# A minibinder against a pRiA4b ORF-3 family protein

Our starting design was a 76-residue minibinder that laid its first and third helices across a surface made mostly of loops. That surface belonged to a plasmid pRiA4b ORF-3 family protein from a Saprospiraceae bacterium. All structures and binding outcomes here were computed, not measured.

Target sequence: MAFQFKIQLAGMTDPKIWREFVVNENITFHDFHYIIQICMGWENYHMYQFSPTGYGSYPCMELKTSDSDAEFSPISNLKKGYELTYDSSKAKLSDYFSAKGQKITYIYDFGDDWKHVISLKKIWPDATDHPMVVAGGGKCPPEDCGGVWGYENLIKTVSDPKDPEYEDMREWLGMKEGDVWDAEEFDMVEVNKGLGQNKSELFINGLE

Starting design: MSRNMTPDQLIKEIRILAKLFDQFPDDFEDFREELGIDRDFSTGYIEDMSDEELYDFYKAVRPVNRRFRKYLRKLR

The two are predicted to dock like this:
């Protein structure tokens, strides 16, 4: 089976930033994280988690690393509904998701606190050959721009030549003279091209 | 702000951000002064920091990592 999800960035309304995409049910939550990074346009340089309602809610899926000292529960407990911590590299989407309308919270970057609500919109009887994005809106906030508040300030600053930070902000973004920051831009073709590539070709790895 | 990270979360985040510094130590030379670290820096030393020192170091590392990533792209 394949799952169709909608992901939407919490706290953004002008524009709303969202994607709709299709993945196989048997991928891990760590694979799901990689697909989300590509769909959003982020560089995988921060920690993440999946949980029902965010920090302090369970079950929690996060990556177990060699220096993790948290206790991770066997995946069989996730299937039984136990509200514990699980290794996202082993927990599969089908261990948690089973019905249309189920949701999970995805948090990327615990400093900038990019929270997302992910909703299971449709279950397809057949698997897909590869993950694909099918709809979306809103340009992804740049890495390290200071969360929702930082991005709201960035949008205002980058479009106002009278702002004292205008030139510095545009240089920070790598914008050339005459470039416009289109906060509503979403390039579905480019995202789907990225979803077809090898992970090692896309990321200079911060988080494995 | 949204929340306080635990010391263990801060250490992990700093190690993720500092991977580029270890991969490209000669190119990183011009950036290390902002972090107050020597050329022989090892992220292992951050485990001995106080909670306040650790948080201050994390806040300093983030913008340096971003500028260093942009610097490396220009070399491409």

On helix 1, Glu13 hydrogen-bonded to the target's His46 and Met47, while Ile16 rested against target Tyr45, Gly206 and Leu207. On helix 3, Arg62, Arg69 and Arg73 met the target's acidic side chains, and Arg66 and Lys70 reached the backbone of its Trp172. Each round mutated the best binder so far, the template, and was compared with it.

## Helix 1 and the loop beyond

Round 1 changed Ile16 to Leu and Phe24 to Tyr, giving a stronger predicted hit than the start. Leu16 kept target Tyr45 and Leu207 but traded Gly206 for His46 and Met47, while Tyr24 only grazed target Asn205. Leucine's shape may have fitted better, though neither mutation was tested alone. This became the template.

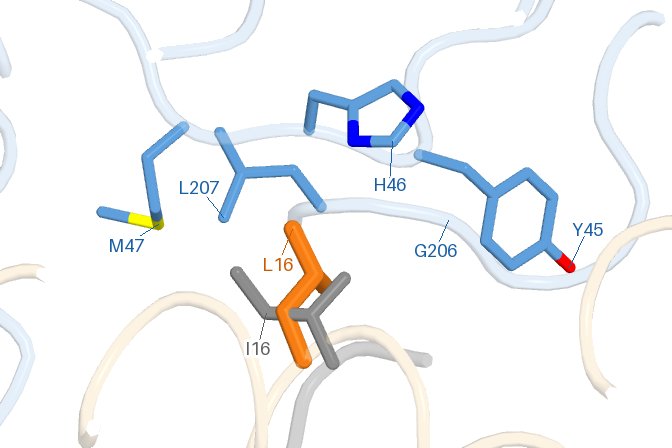
Ile16 to Leu near target Tyr45, His46, Met47 and Leu207, with the old side chain gray, the new one orange and target residues blue. In every panel, a dashed line is a polar contact in that particular model; the description keeps to bonds found in a majority of the models.

## Helix 3 and the acidic surface

With Met5 to Val, Tyr24 to His and Arg62 to Tyr in round 2, predicted binding dropped sharply. The binder could not be placed reliably. Met5 had touched target Phe110, but the likelier loss was Arg62, whose salt bridges to target Asp109, Asp112 and Asp144 a neutral tyrosine could not reproduce.

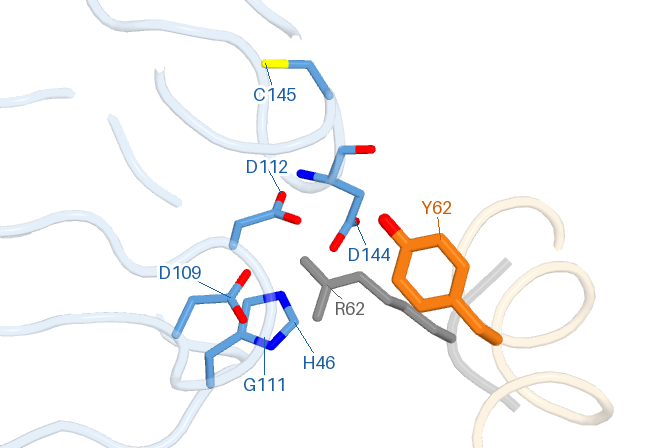
Arg62 to Tyr, overlaid on the earlier pose, near target Asp109, Asp112 and Asp144.

After Leu20 to Glu, Arg66 to Lys and Arg73 to Ala in round 3, predicted affinity decreased greatly. Glu20 added a hydrogen bond to target Tyr45, but Lys66 lost the one to the target's Trp172 backbone. Ala73 gave up the salt bridge to target Glu43, as did the binder's Arg69, so the cost may have been spread along helix 3.

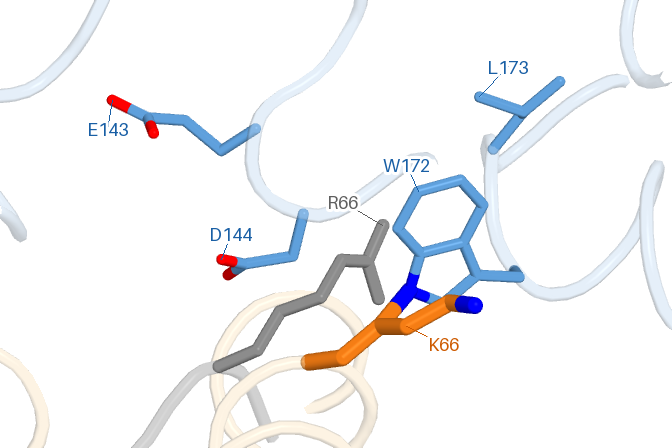
Arg66 to Lys beside target Asp144 and Trp172.

Round 4, Lys12 to Arg with Arg69 to Phe, made a far weaker predicted hit, with no dependable placement. Lys12 had lain against target Met47, and arginine at least preserved its charge. Phenylalanine could not replace Arg69's salt bridges to target Glu43 and Asp144.

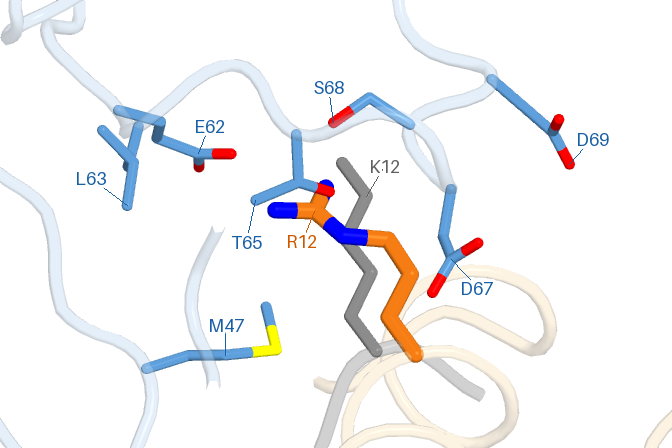
Lys12 to Arg near target Met47, Leu63, Thr65 and Asp67.

Given Gln9 to Thr and Arg69 to Met in round 5, modelled binding fell steeply. Thr9 still touched target Phe110, and Met69 kept target Tyr45 but had no charge for the neighbouring acids. Nonpolar contact alone seemed insufficient at position 69.

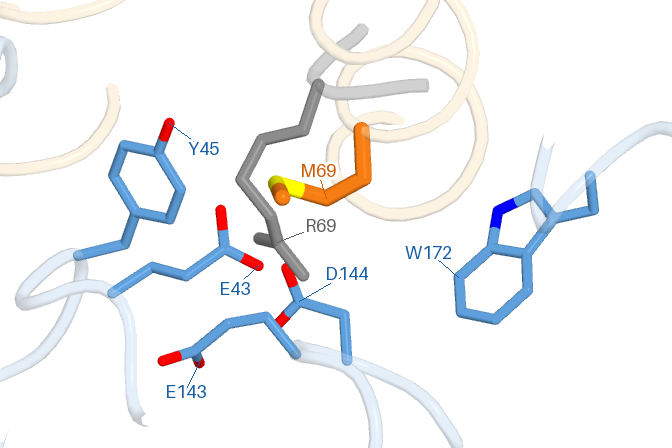
Arg69 to Met near target Glu43, Tyr45 and Asp144, with the old binder overlaid on the new pose.

Following Lys12 to Gln and Arg62 to His in round 6, expected affinity decreased greatly. The complex could not be modelled with confidence. Both mutations removed positive charge, and histidine, shorter and mostly neutral, was probably unable to span the target's aspartate cluster.

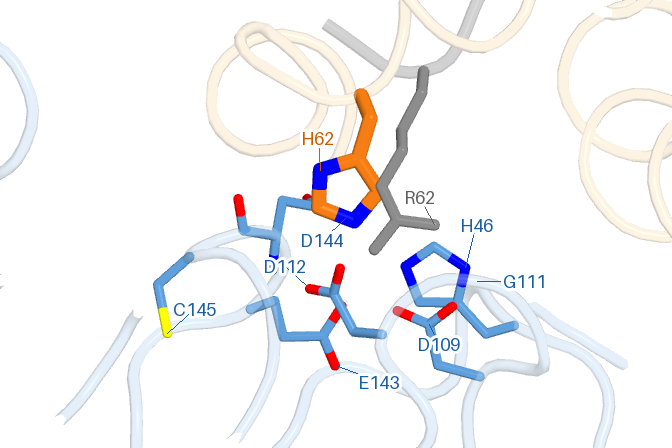
Arg62 to His, overlaid on the earlier pose, near target Asp109, Asp112 and Asp144.

In round 7, the binder with Tyr58 to Arg and Lys70 to Asn was a weaker predicted hit. Arg58 turned a glancing contact into a salt bridge with target Asp109, and Asn70 still bonded to the target's Trp172 backbone. Those contacts did not explain the decline, though elsewhere the binder's Gln9 and Glu13 lost packing against target Phe110 and Met47 respectively.

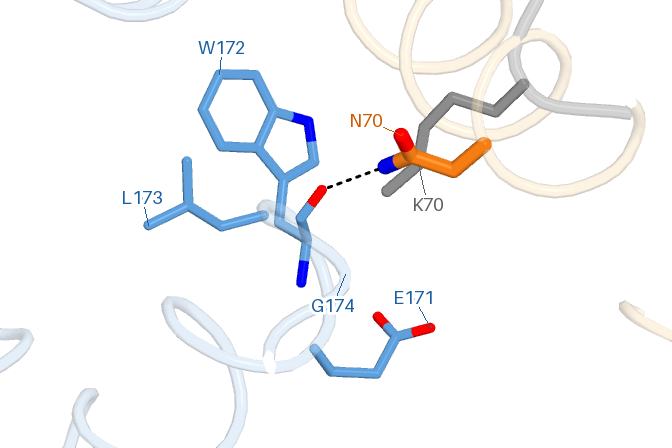
Lys70 to Asn beside target Glu171, Trp172 and Leu173.

## The edges of the interface

With Leu20 to Ala, Gln23 to Lys and Tyr58 to Gln in round 8, predicted binding dropped a long way. Ala20 lost target Tyr45, Lys23 only brushed target Ile204, and Gln58 found no lasting partner. The binder shifted, and its Leu16 also left Tyr45, suggesting that Leu20's bulk had helped seat the helix.

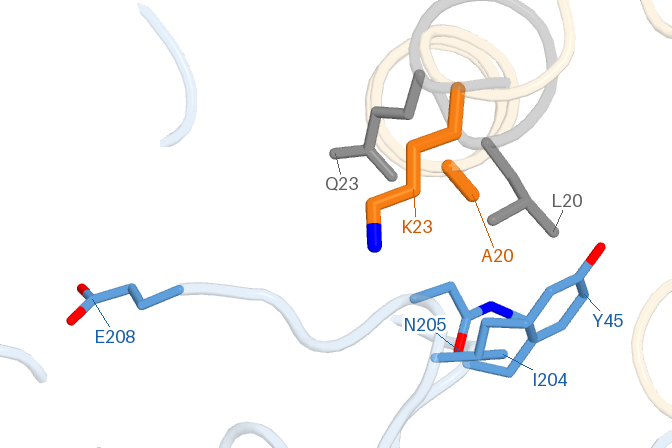
Gln23 to Lys and Leu20 to Ala near target Tyr45, Ile204 and Asn205.

Round 9 brought Ser2 to Asn, Asp8 to Tyr and Lys19 to Leu, and predicted affinity increased. Where Ser2 had made only faint contact, Asn2 hydrogen-bonded to the target backbone at Phe110 and Gly111. Tyr8 removed a negative charge near target Asp69, and Leu19 exchanged a salt bridge to target Glu208 for nonpolar contact with Gly206 and Leu207. Any of these could have helped, and all entered the template.

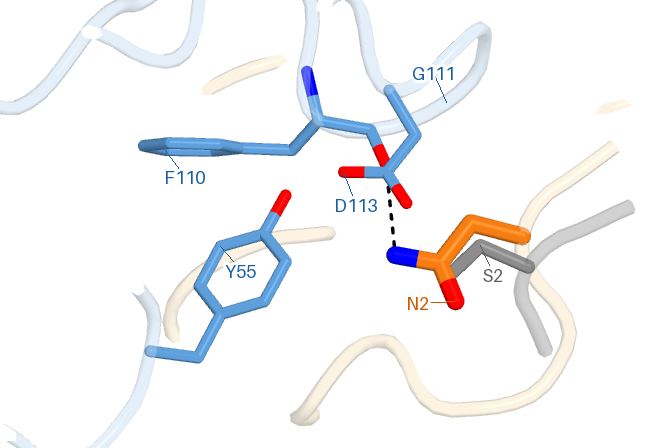
Ser2 to Asn beside target Phe110 and Gly111.

Round 10, Asn65 to His with Arg73 to Lys, gave a stronger predicted hit. His65 settled against target Tyr45, where Asn65 had lacked a steady partner. Lys73 kept the salt bridge to target Glu43 but not arginine's hydrogen bond to Tyr45, and the binder's Leu19 lost its packing. The new ring contact plausibly outweighed these losses, and both mutations were carried forward.

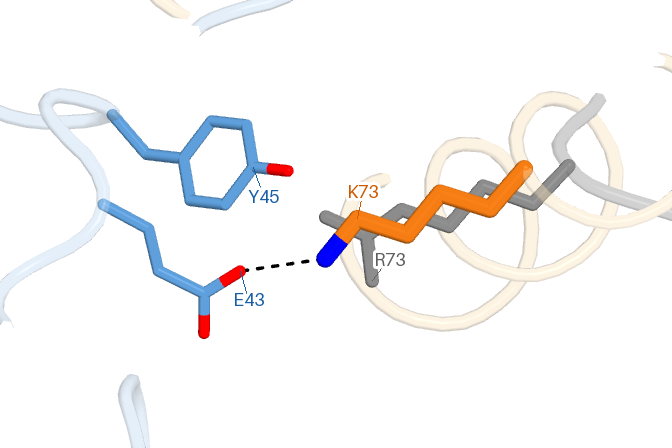
Arg73 to Lys beside target Glu43 and Tyr45.

## Helix 1 over the target's His46 and Met47

Given Glu13 to Leu and Arg15 to Gly in round 11, computed binding plunged. No trustworthy pose emerged. Leucine could not make Glu13's hydrogen bonds to target His46 and the backbones of Met47 and Phe110. Glycine removed Arg15's salt bridge to target Asp67 and may also have loosened the helix.

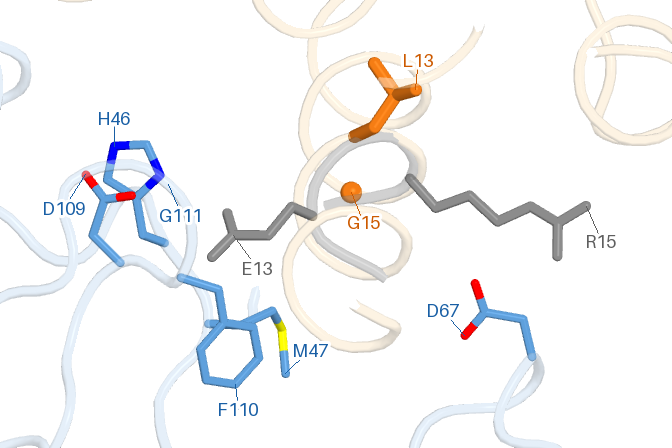
Glu13 to Leu and Arg15 to Gly, overlaid on the earlier pose, near target His46, Met47, Asp67 and Phe110.

After Glu13 to Lys, Arg15 to Asn and Arg62 to Glu in round 12, predicted affinity decreased greatly. Again the placement was uncertain. Lysine might have suited nearby target Asp109, but it could not accept hydrogen bonds as Glu13 had. Asn15 lacked a charge for target Asp67, and the binder's Glu62 would have put an acid among aspartates.

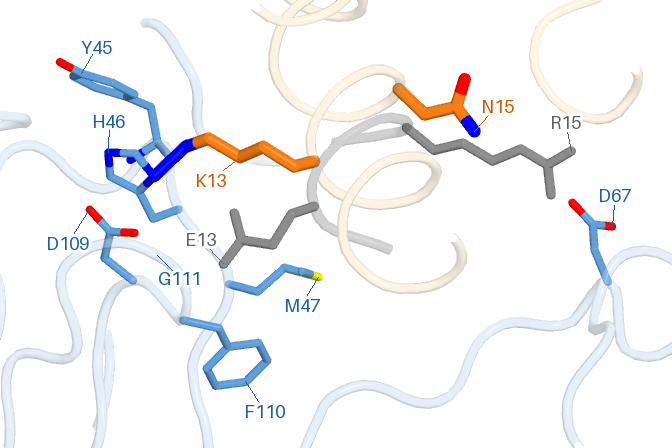
Glu13 to Lys and Arg15 to Asn near target His46, Met47, Asp67 and Asp109.

With Asn2 to Leu and Leu16 to Gly, round 13 yielded a weaker predicted hit. Leu2 still touched target Gly111, but the backbone hydrogen bonds were gone. Gly16 scarcely reached target Met47 and Leu207, probably leaving a gap where leucine had been.

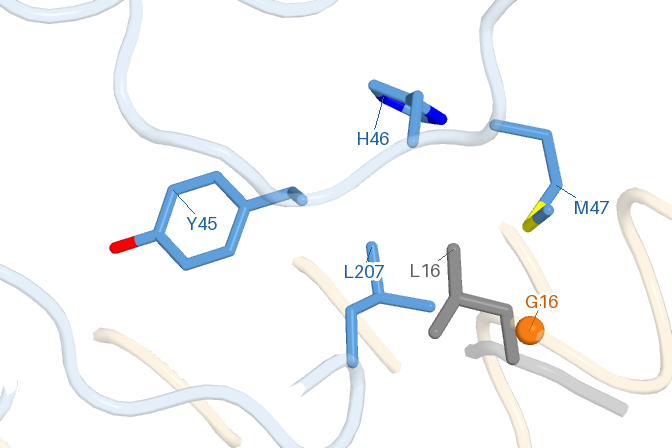
Leu16 to Gly near target His46, Met47 and Leu207.

## Around the target's Phe110 loop

Round 14 combined Gln23 to Lys, Tyr58 to Phe and Arg62 to Tyr, and modelled binding dropped sharply. Lys23 and Phe58 lost hydrogen bonds to the target backbone at Gly206 and Gly111 respectively. Tyr62 hydrogen-bonded to target Asp109 and Asp112, but the pose shifted and the binder's Asn2 lost its bonds. Neutral hydrogen bonds seemed a poor substitute for arginine's salt bridges.

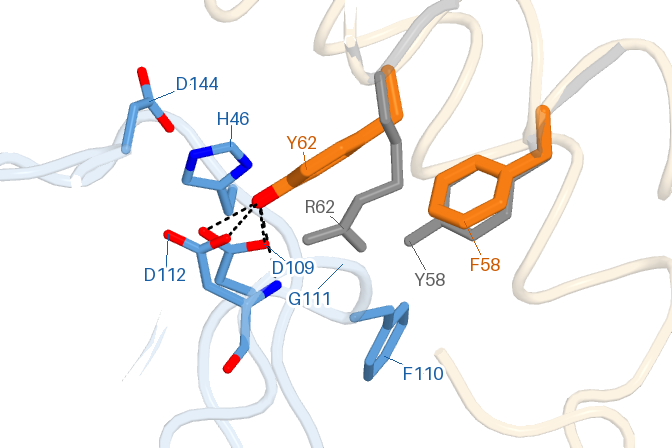
Arg62 to Tyr and Tyr58 to Phe near target Asp109, Gly111 and Asp112, with the old binder overlaid on the new pose.

Following Lys12 to Thr and Tyr24 to Glu in round 15, expected affinity decreased. Thr12 kept target Met47 but lost Thr65 and the hydrogen bond to the Leu63 backbone, presumably for lack of reach. Glu24 gave up only a faint touch on target Ile204.

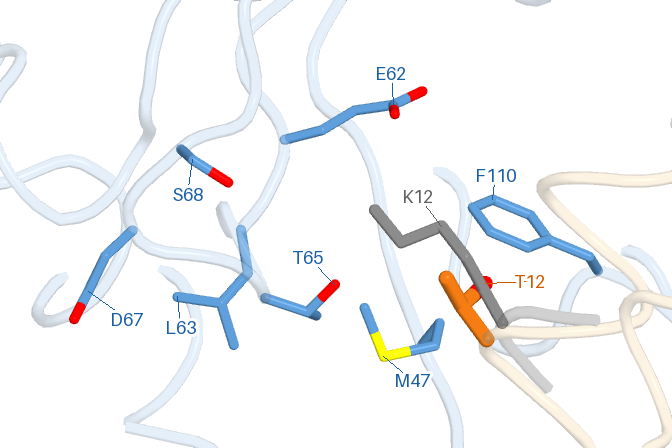
Lys12 to Thr near target Met47, Leu63 and Thr65.

In round 16, Glu13 to Asp and Arg66 to Ala produced a far weaker predicted hit, with no convincing binding mode. Aspartate kept the charge but may have been too short for Glu13's hydrogen bonds. Alanine had no side chain to match Arg66's hold on target Trp172.

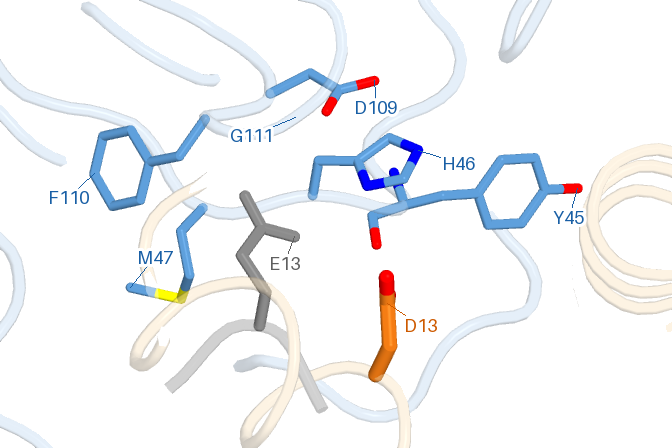
Glu13 to Asp, overlaid on the earlier pose, near target His46, Met47 and Phe110.

Given Asn2 to Leu and Arg69 to Ile in round 17, predicted binding fell steeply. Leu2 again lost the backbone bonds, while Ile69 kept target Tyr45 but not the salt bridge to Asp144. The milder decline in round 13, which shared Leu2, pointed toward position 69.

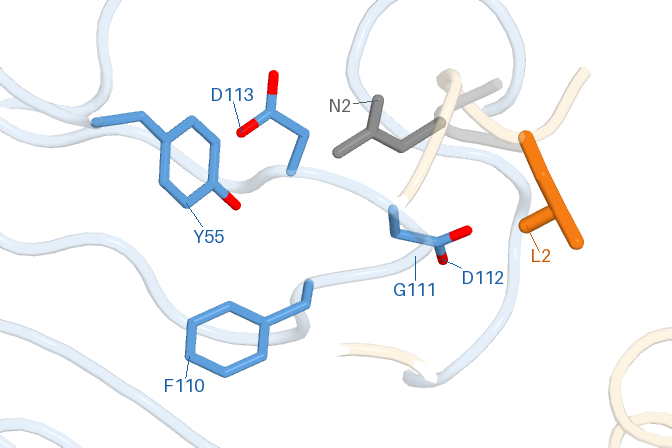
Asn2 to Leu beside target Phe110 and Gly111.

## The whole interface

The best design was the round 10 template, carrying the mutations of rounds 1, 9 and 10. Its predicted binding was far stronger than the start's, and its interface was modelled with confidence.

Final design: MNRNMTPYQLIKEIRLLALLFDQYPDDFEDFREELGIDRDFSTGYIEDMSDEELYDFYKAVRPVHRRFRKYLKKLR

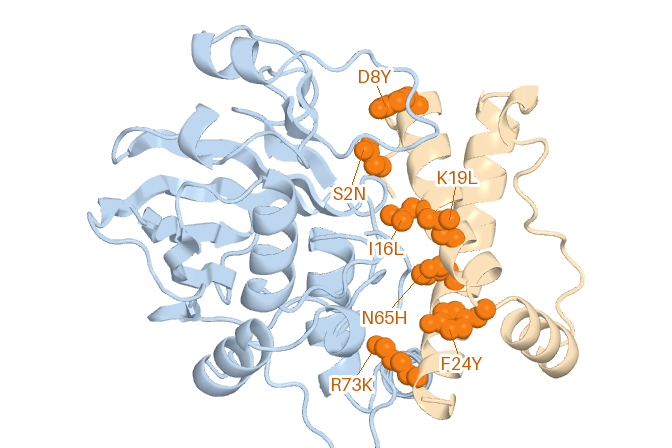
The final complex, with the target pale blue, the binder pale orange and side chains that differ from the start as orange spheres.

Because mutations always came in groups, each position's role remained an inference. On helix 3, the predictions favored arginine at 62 for the target's aspartate cluster, at 69 for its Asp144 and Tyr45, and at 66 for its Trp172. They also favored a positive charge at 73 facing target Glu43, and a histidine ring at 65 against Tyr45.

On helix 1, they favored Glu13 as a long hydrogen-bond acceptor, flanked by Lys12 and Arg15, with leucines at 16 and 20 supplying nonpolar bulk. Binder Asn2 and Tyr58 offered hydrogen bonds to the target backbone around Gly111.

The predictions argued against neutral or acidic replacements for the arginines facing the target's acids, against shrinking the leucines, and against replacing Glu13, even with aspartate.